A helical minibinder against gluconokinase

The target is a bacterial gluconokinase.

Target sequence: MGSRLVLMGVTGSGKTTLGQALQREAGWAFVDADDLHPEANRRKMAAGEPLTDADRIPWLHAVARQLAQWRGDGVTGSIACSALKRSYRDLLRREGGPFGLVYLHATPALSQSRVAHRQDHFMPASLVESQFAALEEPTADEHALVLEADAPLDNSVAAILTAKWRVDG

Starting binder sequence: QLVLTAEEQEALLEAIEAAIRRILRLIEESEKKGPGGAEEVRIYRRILRALYRLFRKVDDAEIIQ

Computed backbone of the complex, before any changes:
Amino acid sequence: MGSRLVLMGVTGSGKTTLGQALQREAGWAFVDADDLHPEANRRKMAAGEPLTDADRIPWLHAVARQLAQWRGDGVTGSIACSALKRSYRDLLRREGGPFGLVYLHATPALSQSRVAHRQDHFMPASLVESQFAALEEPTADEHALVLEADAPLDNSVAAILTAKWRVDG
Amino acid sequence: QLVLTAEEQEALLEAIEAAIRRILRLIEESEKKGPGGAEEVRIYRRILRALYRLFRKVDDAEIIQ
């Protein structure tokens, strides 16, 4: 039976890099949740406008559908998804089923530095501040695996691939 | 399907984790050599991927009561 993980954290925490490494090293499926945004959200992000909770609802349902599809198909995979608020993570579990949560912990300085290097047109640096303002770190009852965003990538991959997952759902 | 006692599973998972940590150190050491360590890195990464697969097989094993 396959496992599903959500890789959460602010922009610049390395979610996509980690998900791609899991795919490379272990053959896991990988989806970047930013690819699931409707066009209206993509335009707001490119213009530097923060998304509201209402903007995020159809996006979160799309992420949940991907998780549910993987569960039905027995697919092991990870989704890179900021998932910054507890209510968002609750929606994903309710609609998408159980998943393991990985939290890539980053400082604002690290996140800002990485965003500046990427020149990401969908996520300008001004959105870093709004993401940290929105961030609700996982609480103990979420059983997140917490990894430091500046840890060596190979160590983060090993921690994930050898973890014992507690999935509530 | 691999079938183990709980004690066998625990011992194997611990041994595989130790091997993973050792291989990660060897990769790091070989990367410090630059291009001269590239072949070593390739070999160690193949071993690492095999150890990840083995970890999963042992972790998913049926446990005999």

All structures and binding outcomes described here are computed by a model, not measured.

The mutant R45N/D59S is far less likely to bind than the starting design, by the model. On the binder's second helix, R45 forms salt bridges with target E25 and D154, and D59 forms one with target K164. The neutral replacements cannot keep these charge pairs, which may be why the mutant has no reliable placement on the target. The starting design remains the incumbent, the best so far.

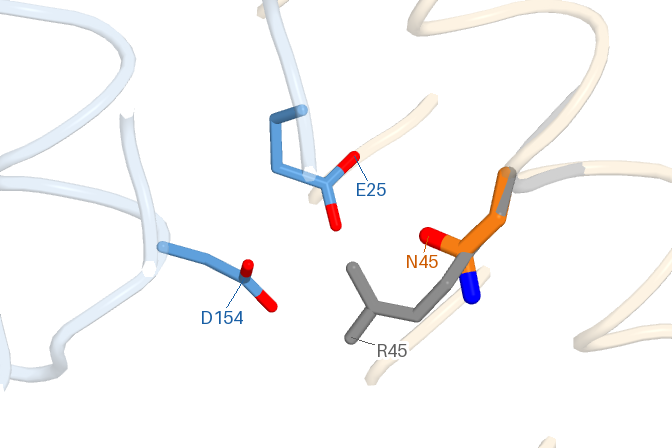
R45N beside target E25 and D154, with the old side chain gray, the new one orange and target residues blue. Here and below, any dashes link polar atoms that lie close in one sampled model; the text counts only contacts that most of the models share.

With I20T/F55W, the modelled interaction gets much weaker. Binder I20, on the first helix, grazes target A158 and T162, while binder F55 rests against T162. The mutant finds no convincing fit. Either a polar threonine or a bulky tryptophan could disturb this patch, and their effects cannot be separated.

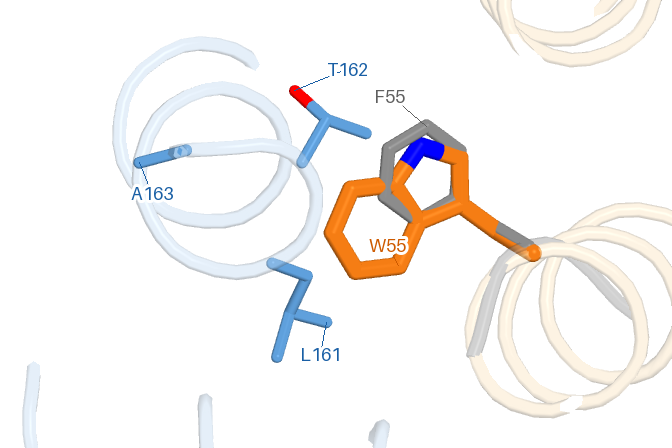
F55W with target L161, T162 and A163.

L24N/Y52E is predicted to be strongly deleterious. Binder L24, on the first helix, lies against target D154, and Y52, on the second, covers target V157, A158 and L161. No dependable complex emerges after the change, plausibly because an amide and a carboxylate are costly to bury in place of a leucine and an aromatic ring.

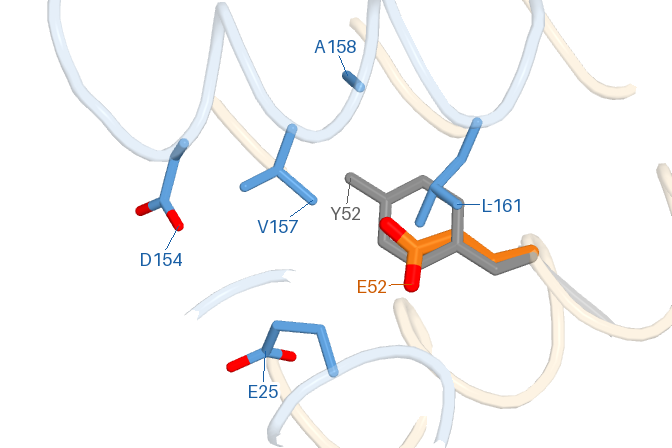
Y52E with target E25, D154, V157, A158 and L161.

For I27T/R49A, predicted binding is greatly reduced. Binder position 27 only brushes target D154, as either isoleucine or threonine. Binder R49 lies against target E25 and forms a salt bridge with it, whereas alanine scarcely reaches it. Binder R45 also loses its bridge to E25, and binder E17 leaves target T162. The loss of charge pairing around E25 is a likely contributor.

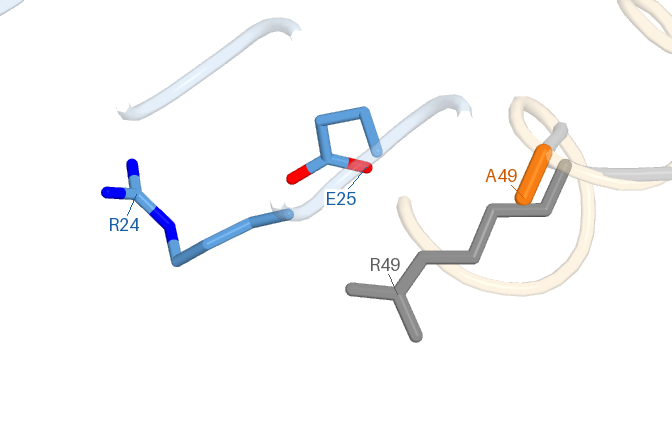
R49A with target R24 and E25.

With L13E/I20V, the modelled interaction gets stronger. On the first helix, binder L13 hardly meets target K164, but E13 forms a salt bridge with it. The smaller V20 settles against target A158 and T162, which isoleucine only grazed.

The binder also shifts. Its L24 gains contact with target V157 and A158, and its E28 replaces E31 near the like-charged target D154. Binder R45 gives up its bridge to D154, and binder R49 no longer presses against target E25. The new charge pair and closer packing seem to outweigh these losses, though neither substitution can be credited alone. Both are carried forward in the new incumbent.

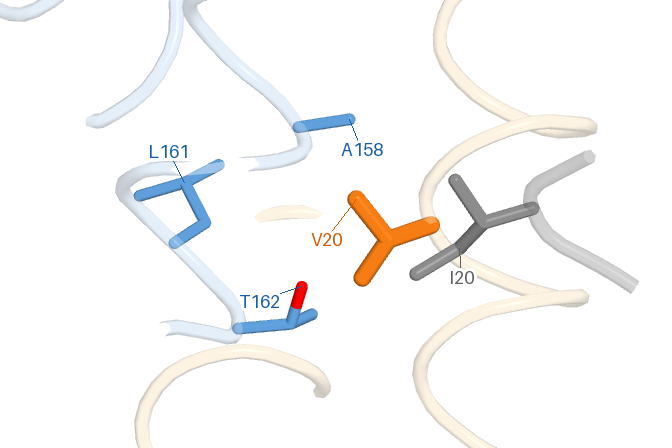
I20V with target A158, L161 and T162.

E31M/R45N sharply reduces predicted binding relative to this incumbent. Binder E31 sits near the like-charged target E25, while binder R45 lies along target R24 and E25 and pairs with the latter's charge. The model cannot place the mutant with confidence. Any relief from removing the acid apparently fails to compensate, and R45N, shared with the first mutant, is the natural suspect.

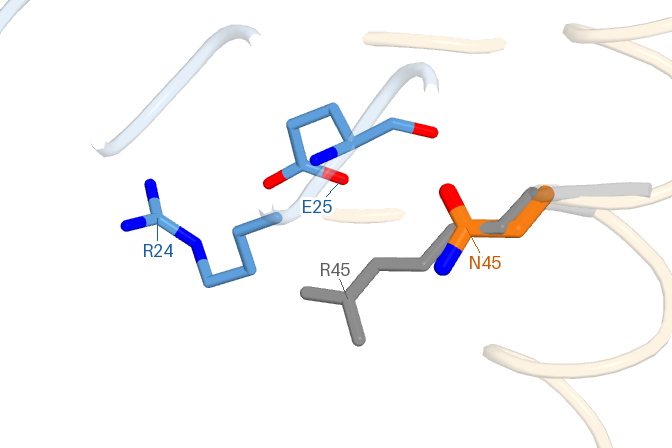
R45N with target R24 and E25.

By the model, R49H/Y52M is much less likely to bind. In the shifted complex, binder R49 hydrogen-bonds to the backbone of target R24 and E25 and touches A26, while binder Y52 rests on target W28 and L161. The mutant has no well-defined binding mode. Histidine lacks arginine's reach and methionine lacks tyrosine's flat ring, so either could be responsible.

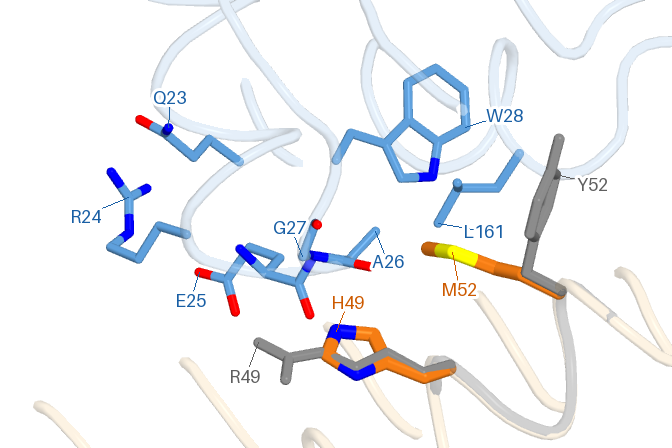
R49H/Y52M with target R24, E25, A26, W28 and L161.

The pair E17D/F55L is predicted to be highly deleterious. Binder E17 and F55 meet target T162 from different helices, and with both replaced the binder's position becomes uncertain. Each substitution keeps the general chemistry but shrinks the side chain, suggesting that reach and shape matter around this threonine.

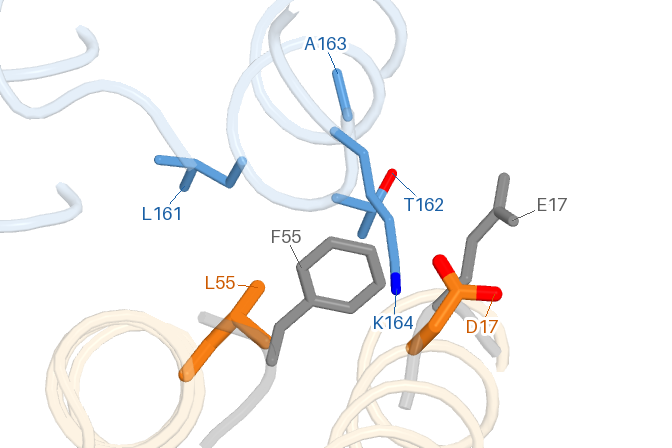
E17D/F55L with target L161, T162, A163 and K164.

I27L/R49V makes the modelled interaction far weaker. Binder I27 only skims target E25, whereas R49 engages the neighboring target backbone. The mutant yields no trustworthy complex. A valine side chain cannot donate hydrogen bonds, making R49V the easier explanation, although I27L may contribute.

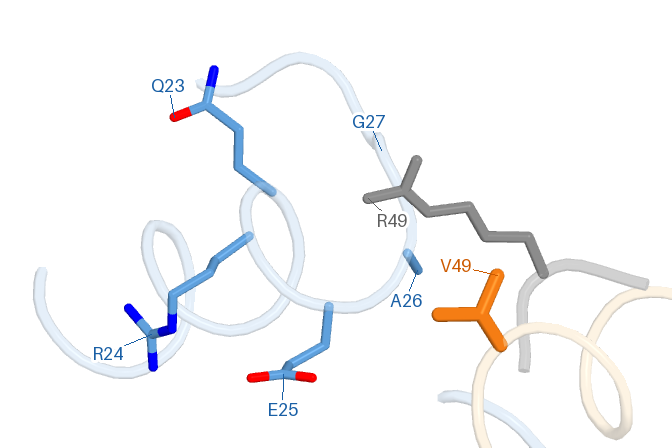
R49V with target Q23 through G27.

I47Q/A50G is predicted to be beneficial. Both positions lie on the binder's second helix, and neither has a steady contact with the target before or after substitution. The contacts therefore do not explain the gain. This mutant becomes the incumbent, adding both substitutions to L13E/I20V.

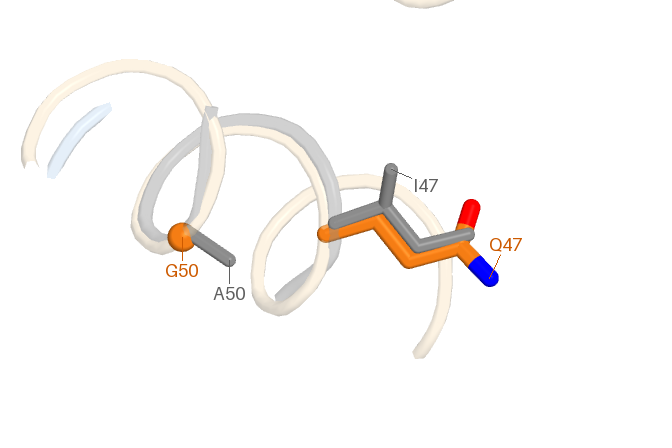
I47Q/A50G on the binder, with no target residue near enough to be drawn.

Predicted binding falls steeply with E13K/Y52T. Binder E13 lies against target K164 in a salt bridge, and binder Y52 covers target W28 and L161. The mutant lacks a reliable bound arrangement. Lysine would face a like charge, and threonine is probably too small to stand in for the ring.

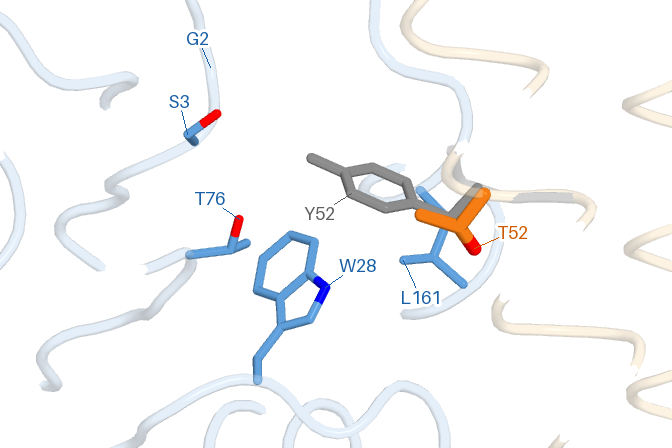
Y52T with target G2, S3, W28, T76 and L161.

E17K/E28T leaves predicted binding essentially unchanged. Binder K17 rests on target T162 as glutamate did, suggesting that length matters more than charge there. Binder T28 replaces a like-charge encounter with target D154 by a hydrogen bond. Elsewhere, binder I27 gains contact with target E25, F55 touches target K164 and D59 forms a salt bridge with it, while binder R21 leaves target A158. These changes bring no net predicted advantage, and the incumbent stays.

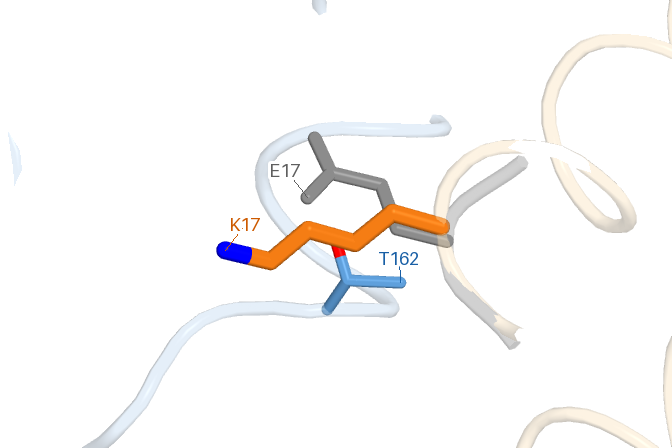
E17K with target T162.

The mutant I27L/Y52L is far less likely to bind, according to the model. Binder I27 has only a glancing contact with target E25, while Y52 sits against target W28 and L161. No convincing complex is found. Leucine is nonpolar, so hydrophobicity alone may not suffice at position 52, although I27L has now appeared in two mutants with weak predicted binding.

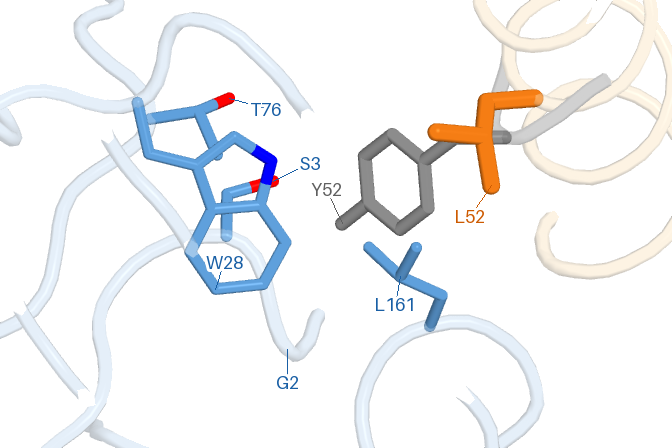
Y52L with target G2, S3, W28, T76 and L161.

For L24R/Y52M, the modelled interaction weakens greatly. Binder L24 nestles among target E25, D154, V157 and A158. Arginine might pair with the acids, but it would also bring charge against the nonpolar residues. With the ring of binder Y52 removed as well, the mutant's uncertain placement cannot be assigned to one substitution.

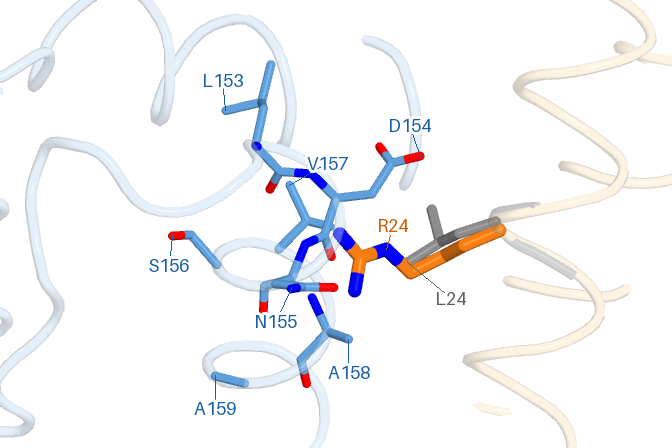
L24R with target L153 through A159.

I27G/E31F is strongly deleterious in the prediction. Binder I27 and E31 both lie near target E25, one grazing it and the other presenting a like charge. These marginal contacts do little to explain why the mutant has no settled binding mode. Glycine may destabilize the first helix, or phenylalanine may suit the charged surroundings poorly.

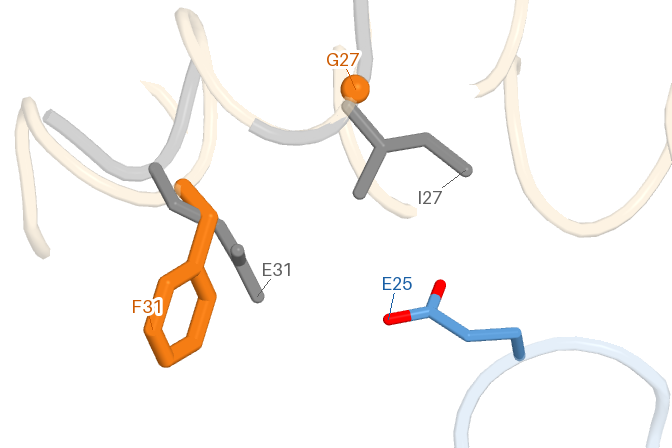
I27G/E31F with target E25.

With L24Y/R49G, predicted binding is much reduced. In the incumbent, L24 fits among target E25, D154, V157 and A158, and R49 leans on target A26. The mutant cannot be positioned reliably. Tyrosine may crowd the leucine's site, while glycine removes a contacting side chain and may loosen the helix beside binder G50.

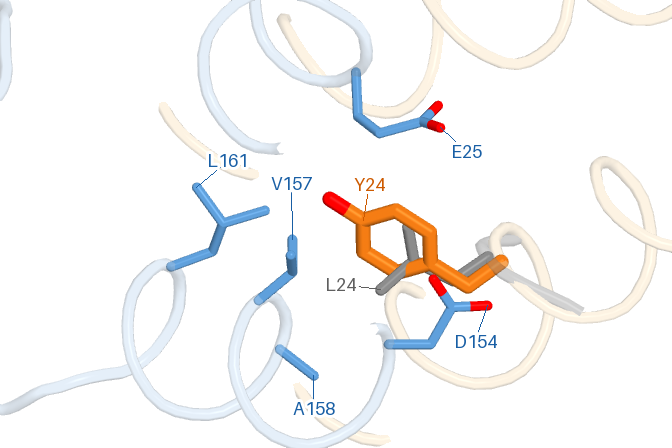
L24Y with target E25, D154, V157, A158 and L161.

E28A/Y52F gives a far weaker modelled interaction. Binder A28 removes the like charge near target D154 and makes no lasting contact, while binder F52 still rests on target W28 and L161. The contacts do not account for so large a loss. The tyrosine hydroxyl may matter, but its removal is not tested alone.

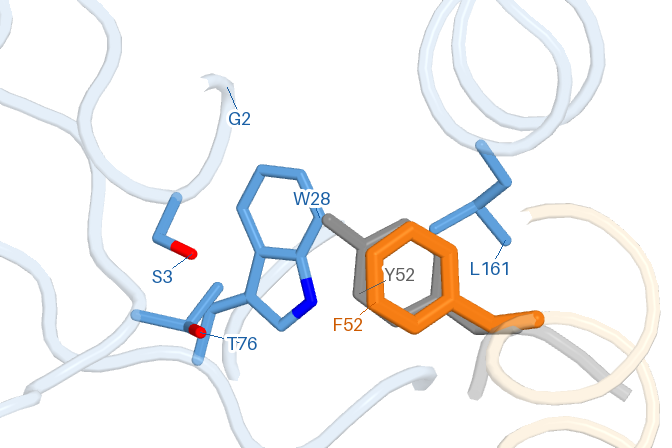
Y52F with target G2, S3, W28, T76 and L161.

The best design overall carries L13E/I20V/I47Q/A50G. Its predicted binding is much improved over the start, and its interface is modelled with confidence.

Final binder sequence: QLVLTAEEQEALEEAIEAAVRRILRLIEESEKKGPGGAEEVRIYRRQLRGLYRLFRKVDDAEIIQ

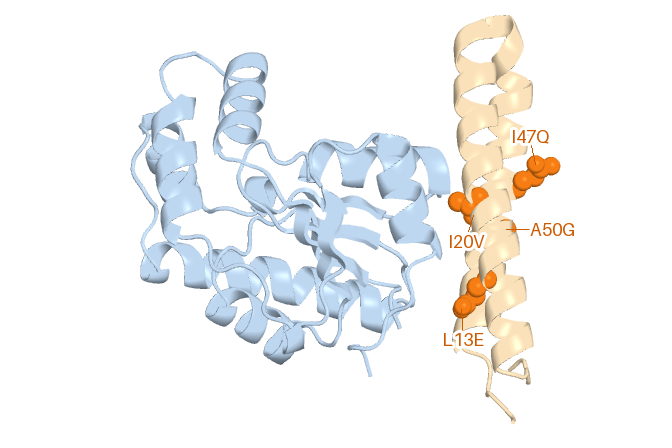
The final complex, with the target pale blue, the binder pale orange and side chains that differ from the start as orange spheres.

The predictions favor a binder that covers the target's W28, V157, A158, L161 and T162 with well-fitted side chains and pairs with the flanking charges of E25 and K164. On the binder, this means a compact valine at 20, leucines at 24 and 48, tyrosine at 52 and phenylalanine at 55. Around them, the model favors glutamate at 13 for target K164, arginine at 45 for target E25, and arginine at 49 beside target A26. Binder R56, never varied, hydrogen-bonds to the backbone of target A163. Binder position 17 appears to accept a long side chain of either charge, and the binder's Q47 and G50 are favored together for reasons the contacts do not reveal.

The predictions argue against replacing binder Y52, even with phenylalanine, shortening R45 or R49, resizing F55, or putting polar or bulky groups at 24. Mutants altering binder I27 or E31 also fare poorly in the model despite those residues' marginal contacts. Because every mutant carries two substitutions, these preferences for single positions remain inferences.